Researcher: The target is a predicted lambda repressor-like transcriptional regulator from Microbacterium: MDHSLAKLTADKVAASILRAGRSKASVASAAGIPNSTFGRKIDGHVEFTLGELLRVARAVGVSPSEYVPAEFVEAKAA

The starting binder is an antibody Fv: VH: QVQLQESGPGLVKPSQTLSLTCTVSAYSISEDYEWNWIRQHPGKGLEWIGYIDYEGYTDYNPSLKSRVTISRDTSKNQFSLKLSSVTAADTAVYYCARIGARNYFDSWGQGTTLTVSS VL: DIQMTQSPSSLSASVGDRVTITCRASQNAEDSVAWYQQKPGKVPKPLIYSASSLQSGVPSRFSGSGSGTDFTLTISSLQPEDVATYFCHQNLGDHETFGAGTKLELK

Computed backbone of the complex, before any changes:
């Protein structure tokens, strides 16, 4: 369901912000995302767009691959 | 530079529905950000009414929520306010405004005066 | 919702005076506070965003400070053109809220 994937991504984003010692509002501003929009997405109610995840990752200073399930970044030799 | 301009009637009778439209130029309302309505009663402060965001999500001031609908027409790059069952207490200047990337109202329309008169 | 209590409601000052206007948030607003200037008959104009960042084109005599619950707008040396009403605004909560405003007049 979209809610479980949205929640997973939201939790990873929230954890990365906490580890970086940043506030949610400072990251939202640096990523160019309105605070109310960021609040809904970080709570897992609405999915981040891919563009938003990229901007958030850059604002926090982490790889955007941290925000997706591991199978999205794993590949097997052909 | 993004520009916003309100349009609508200047006078509305009590119990009618106010309908205002904000026309946005130089930026698409479906691309990003939050598109807001704010009002200011004569000689008083600012009151936030609500917004519609770039994805079409709406949220409203709890004190007005039962009477407010904000909608958009992305093909015309417009968003609109409907306020039902108006009274003299709704007489105010109505502004449309954008919450942009830095999380403040960075662009405002010129304002349009609404008078509710019996 | 976060309520903004702005003080004073009005003040008079002379040209050259240092002017201070305050807002207190009912809950932690972090640095998500902006300040606006509204001259008579005009639309509000942003002055400060993110509590302390000066909007482009705003004279450097304007400054903002604070975080959490207590916020201050300062005019270091009042000029005649600064006669206006000033509003604070928080945008951290789910719903936008403004202070009631401070009407600044010349003595």

How does it sit?

Modeller: The structures and binding outcomes here are all computer predictions, with nothing measured. Numbering is sequential along each chain; H: and L: mark the antibody's heavy and light chains, and unprefixed residues are the target's.

CDR-H2 faces a basic patch on a target helix. H:Asp53 forms a salt bridge with Arg40 and H:Glu55 with Lys41, while H:Tyr51, H:Tyr54 and H:Tyr57 add hydrogen bonds or packing. In CDR-H1, H:Asp32 pairs with Arg55, and H:Glu34 meets Pro34, Ser36 and Thr37. H:Asn103 lies against Pro34 and Asn35, and the light chain hydrogen-bonds to Ser23 and Asn35.

Researcher: Each step is compared with the parent sequence, the best design so far. Is H:p.Glu55Trp bad news for binding?

Modeller: Yes, predicted binding suffers badly. The glutamate pairs with Lys41, and the tryptophan variant has no reliable pose. A bulky, neutral ring probably cannot replace that charge partner.

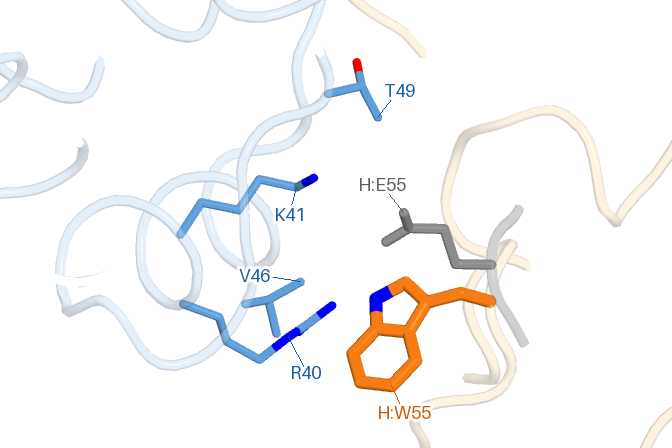
H:p.Glu55Trp near Arg40, Lys41 and Val46, with the old side chain gray, the new one orange and target residues blue. In every panel, a dashed line is a polar contact in that particular model; the text follows the consensus of the predictions, so the two can differ.

Researcher: Any binding penalty from H:p.Tyr57Lys?

Modeller: Yes, a predicted penalty. The tyrosine rests against Arg40, whereas with lysine the complex cannot be placed with confidence. Aromatic rings pack well against arginine, and lysine gives up the ring while bringing a like charge.

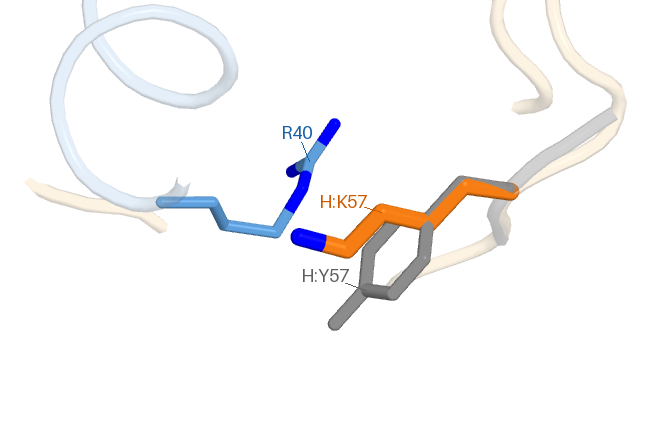
H:p.Tyr57Lys beside Arg40, with the variant laid onto the earlier design's pose.

Researcher: Does L:p.Glu96Thr make a stronger binder than the parent sequence, or a weaker one?

Modeller: A stronger one, by prediction, so it is carried forward. Neither residue at this CDR-L3 position keeps steady contact with the target. Elsewhere, H:Tyr33 and H:Ile99 now pack against Pro34, while L:Asn91 loses a hydrogen bond to Asn35. The effect looks indirect, perhaps a resettling of neighbouring loops.

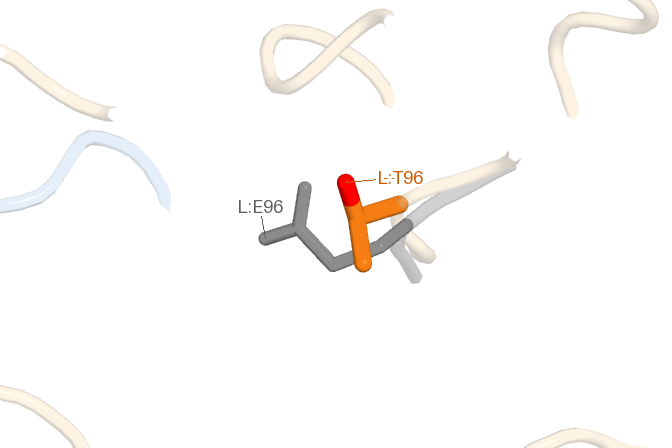
L:p.Glu96Thr, with no target residue close enough to draw.

Researcher: How should H:p.Tyr57Asp rank against the new parent sequence?

Modeller: Far below it in predicted binding. Aspartate might seem a natural partner for Arg40, but no dependable pose emerges. With both charges faring poorly here, the likely need is the ring's broad packing surface.

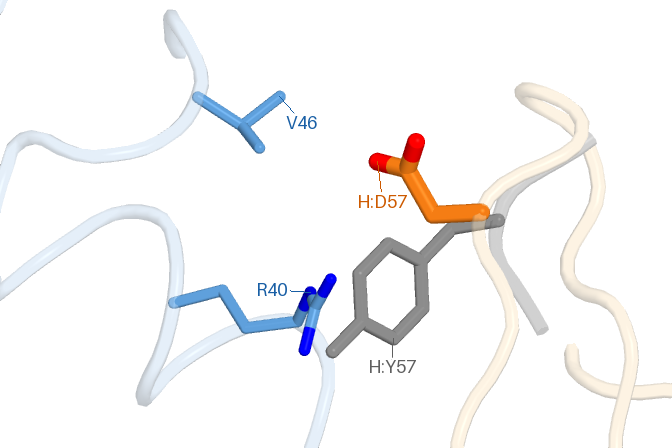
H:p.Tyr57Asp with Arg40 and Val46.

Researcher: True or false: H:p.Tyr54Gln would boost affinity.

Modeller: False; predicted affinity goes down. The tyrosine hydrogen-bonds to Lys41 and Glu52, while glutamine only grazes them and Thr37. The H:Asp32 bridge to Arg55 and the H:Ile99 packing on Pro34 also go. Glutamine is polar but probably lacks the reach and rigidity needed.

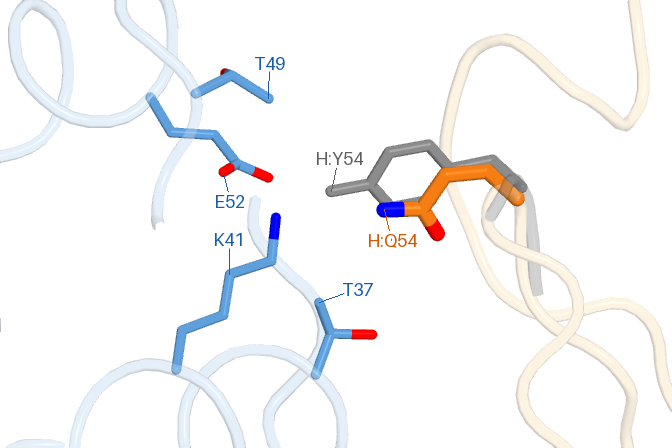
H:p.Tyr54Gln among Thr37, Lys41 and Glu52.

Researcher: Does H:p.Tyr54Val hurt binding?

Modeller: Yes, modelled binding suffers. Valine makes no lasting contact, the bridges to Arg55 and Lys41 disappear, and H:Tyr33 leaves Pro34. New hydrogen bonds from H:Asn103 to Ser29 and from L:Glu30 to the Ala25 backbone do not compensate. Both replacements suggest that this tyrosine also steadies its neighbours.

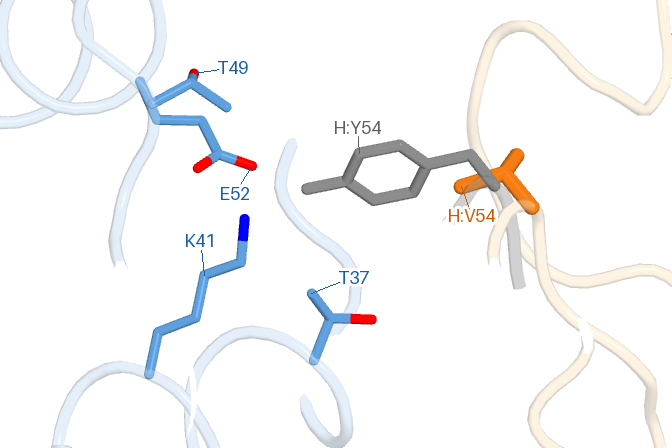
H:p.Tyr54Val with Thr37, Lys41 and Glu52.

Researcher: Is there a binding penalty for H:p.Asp59Asn?

Modeller: None; it is a predicted bonus, and joins L:p.Glu96Thr in the parent sequence. The CDR-H2 aspartate has no steady contact, and asparagine just brushes Ser36, while H:Glu34 loses its hydrogen bond to that serine. Those contacts hardly explain the gain, though shedding an unpaired charge beside the interface may help.

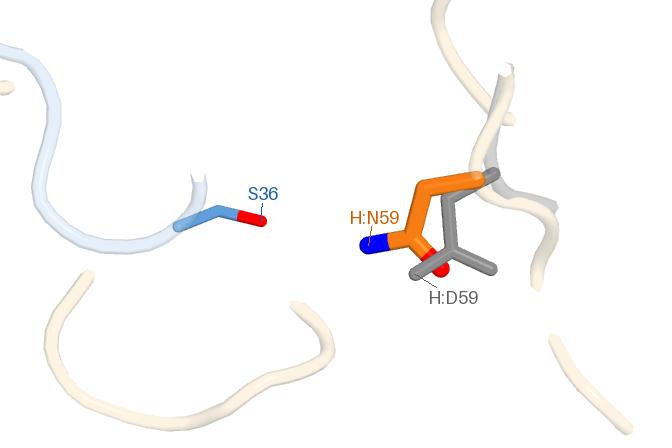
H:p.Asp59Asn near Ser36.

Researcher: Which better describes H:p.Asn103Asp, a stronger or a weaker binder?

Modeller: A much weaker one, as computed. Like asparagine, this CDR-H3 aspartate packs against Pro34 and Asn35 and bonds to the Asn35 backbone. It even adds a hydrogen bond to Asn35, and H:Glu34 regains Ser36. The contacts do not account for the drop; burying a charge among neutral partners may be the cost.

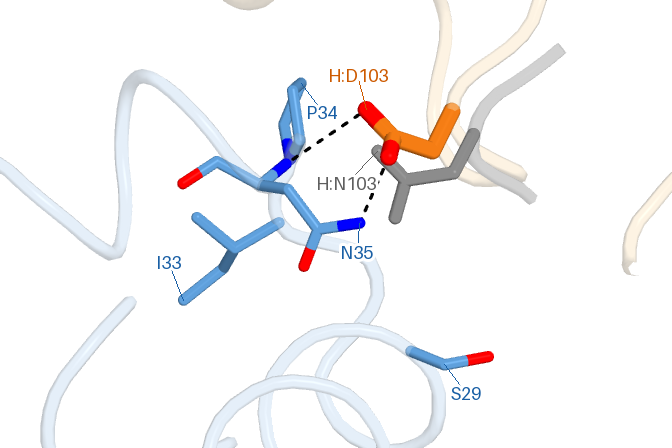
H:p.Asn103Asp with Ser29, Ile33, Pro34 and Asn35.

Researcher: Where does L:p.Glu30Asn rank against the parent sequence?

Modeller: Far below, in the prediction. The CDR-L1 glutamate hydrogen-bonds to Ser23 in a target loop, but the shorter asparagine only skims Ala25. H:Ile99 also comes off Pro34, although H:Glu34 recovers Ser36. Glutamate's length, charge or both seem to matter.

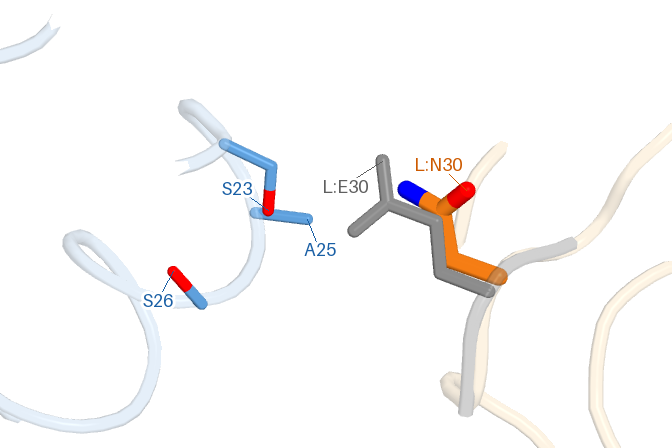
L:p.Glu30Asn near Ser23, Ala25 and Ser26.

Researcher: True or false: H:p.Glu34Gly would raise affinity.

Modeller: False; computed affinity falls sharply. The glutamate packs against Pro34 and hydrogen-bonds to both the side chain and backbone of Thr37. With glycine, the pose becomes uncertain. Carboxylates suit the exposed backbone amides near the start of a helix, which may be the anchor lost here.

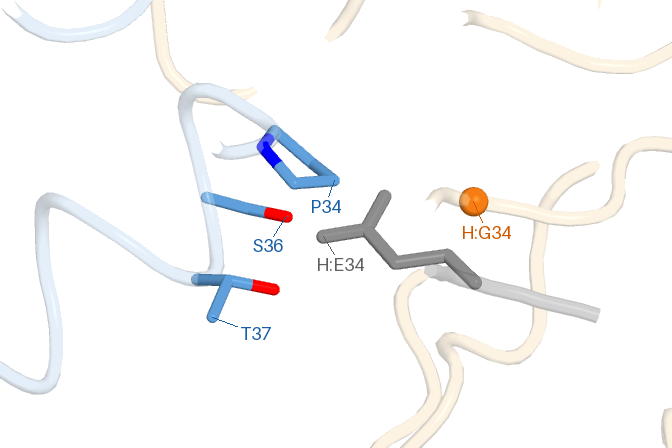
H:p.Glu34Gly with Pro34, Ser36 and Thr37.

Researcher: Is H:p.Glu55Trp bad news on the current parent sequence?

Modeller: Yes, predicted binding again suffers heavily. This time the tryptophan settles against Val46, but that hydrophobic contact apparently cannot repay the lost salt bridge to Lys41.

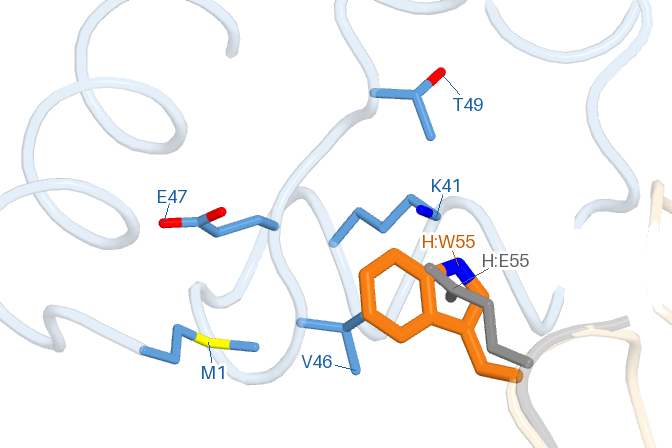
H:p.Glu55Trp with Lys41, Val46, Glu47 and Thr49.

Researcher: Any binding cost from H:p.Ile99Pro?

Modeller: Yes, a large predicted cost. The isoleucine packs against Pro34, and the proline variant yields no trustworthy pose. Proline restricts the backbone and lacks an amide hydrogen, so it may distort the base of CDR-H3 as well as lose the packing.

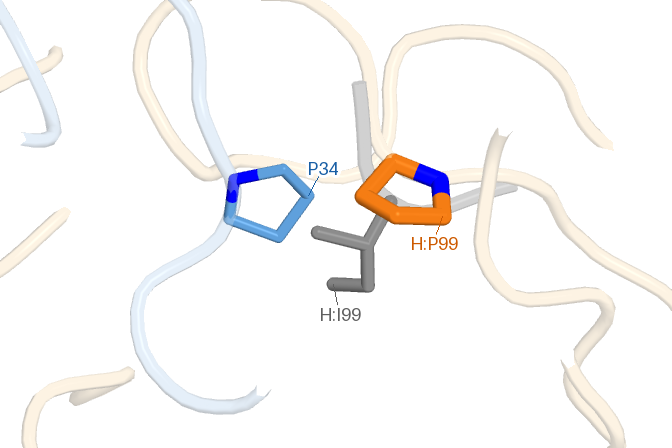
H:p.Ile99Pro beside Pro34.

Researcher: Is the H:p.Gly100Arg variant stronger or weaker than the parent sequence?

Modeller: It is predicted to be far weaker. Glycine and arginine each make only glancing contact with Pro34, but H:Tyr33, H:Ile99 and H:Asn103 all lose their packing against it. Glycine's small size or flexibility probably lets those residues close around the proline.

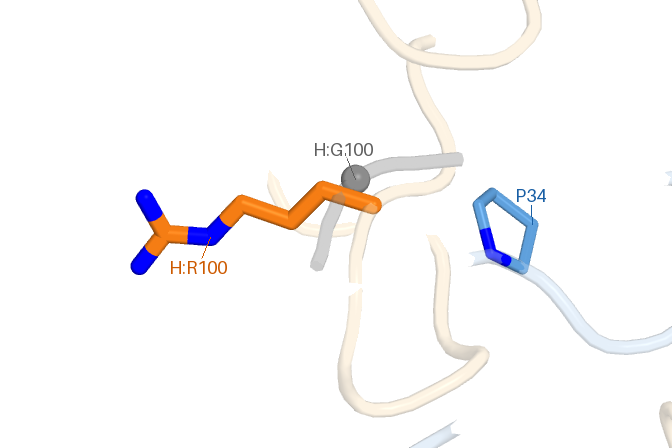
H:p.Gly100Arg near Pro34.

Researcher: How does H:p.Ala101Ser rank?

Modeller: About level in predicted binding, so the parent sequence keeps alanine. Both small CDR-H3 side chains lie against Gly32, and the added hydroxyl finds no hydrogen-bond partner on the target.

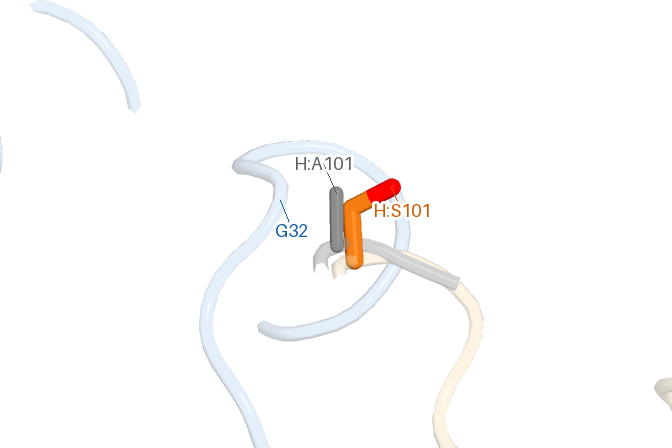
H:p.Ala101Ser beside Gly32.

Researcher: True or false: H:p.Asp53Trp would improve affinity.

Modeller: False; expected affinity drops steeply. Aspartate forms a salt bridge with Arg40, and tryptophan leaves the binding pose unresolved. It removes the complementary charge and probably crowds the surrounding tyrosines.

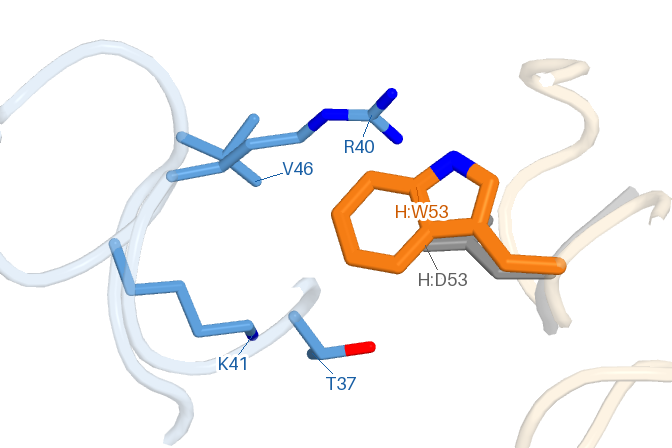
H:p.Asp53Trp with Thr37, Arg40, Lys41 and Val46.

Researcher: Is H:p.Tyr51Phe bad for binding?

Modeller: Yes, predicted binding suffers greatly. Phenylalanine keeps the packing against Ser36 but loses the hydrogen bonds to Ser36 and Arg40. Since only the hydroxyl is removed, those bonds are the likely reason.

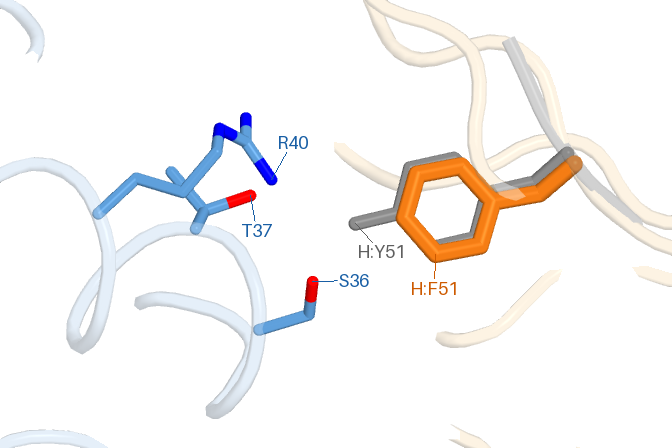
H:p.Tyr51Phe with Ser36, Thr37 and Arg40.

Researcher: Does H:p.Asn103Gln carry a binding penalty?

Modeller: No, a predicted bonus, and it enters the parent sequence. Glutamine keeps the packing against Pro34 and Asn35 and the bond to the Asn35 backbone. It adds hydrogen bonds to Ser29, the Asn35 side chain and the Ile33 backbone. An extra methylene seems to bring these within reach, without the charge that aspartate introduces.

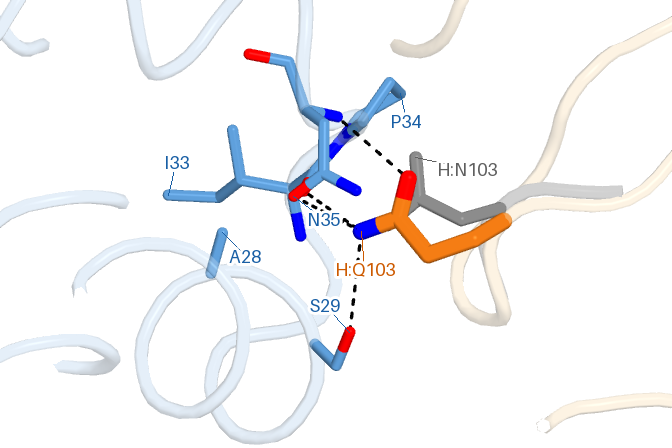
H:p.Asn103Gln with Ser29, Ile33, Pro34 and Asn35.

Researcher: Would L:p.Glu30Ile give a stronger or a weaker binder?

Modeller: A weaker one, the model predicts. Isoleucine cannot hydrogen-bond to Ser23 and only lightly touches it and Ala25. A close approach of like charges, H:Asp32 and Glu52, disappears too, without rescuing the result. As with asparagine, losing glutamate's bond to Ser23 is a plausible cause.

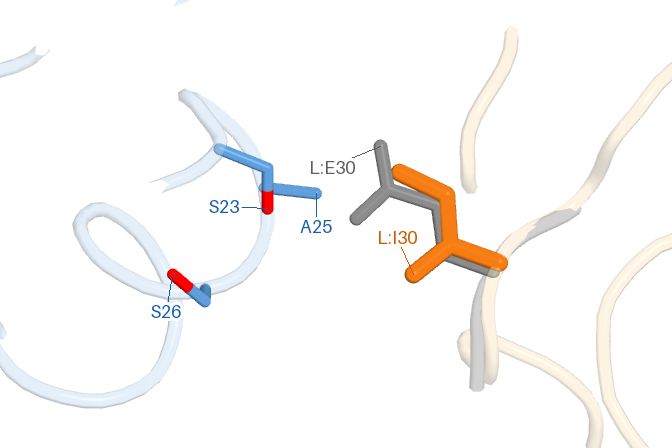
L:p.Glu30Ile near Ser23, Ala25 and Ser26.

Researcher: Which design comes out best overall?

Modeller: The one combining L:p.Glu96Thr, H:p.Asp59Asn and H:p.Asn103Gln: VH: QVQLQESGPGLVKPSQTLSLTCTVSAYSISEDYEWNWIRQHPGKGLEWIGYIDYEGYTNYNPSLKSRVTISRDTSKNQFSLKLSSVTAADTAVYYCARIGARQYFDSWGQGTTLTVSS VL: DIQMTQSPSSLSASVGDRVTITCRASQNAEDSVAWYQQKPGKVPKPLIYSASSLQSGVPSRFSGSGSGTDFTLTISSLQPEDVATYFCHQNLGDHTTFGAGTKLELK

Its predicted binding is far better than the starting design's, and its interface is modelled with confidence. In this complex, H:Asn59 and L:Asp94 both hydrogen-bond to Ser36.

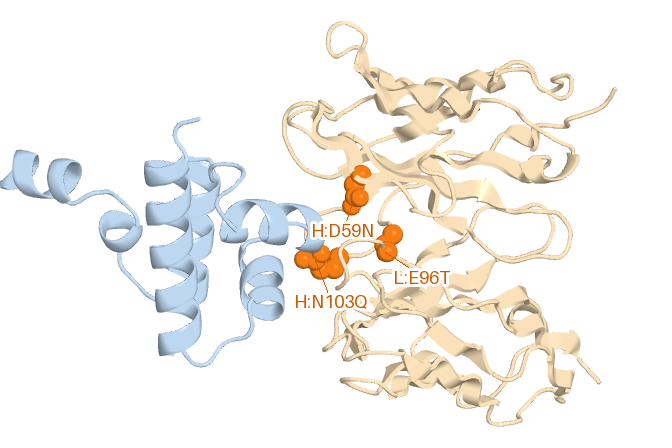
The whole final complex, with the target pale blue, the binder pale orange and side chains that differ from the start as orange spheres.

Researcher: What does this target want from a binder?

Modeller: The predictions favor acids at H:53 and H:55 to meet Arg40 and Lys41, with tyrosines around them: H:51 for its hydroxyl, H:54 for its reach to Lys41 and Glu52, and H:57 for its ring. They favor glutamate at H:34 for Thr37 and at L:30 for Ser23.

Around Pro34 and Asn35, they favor close packing and neutral hydrogen bonding, with isoleucine at H:99, glycine at H:100, alanine or serine at H:101 and glutamine at H:103. Asparagine at H:59 and threonine at L:96 do better than acids that have no target partner.

They argue against trading salt bridges for bulky rings, replacing those tyrosines, putting proline at H:99 or arginine at H:100, and placing an acid at H:103, even when it adds a hydrogen bond.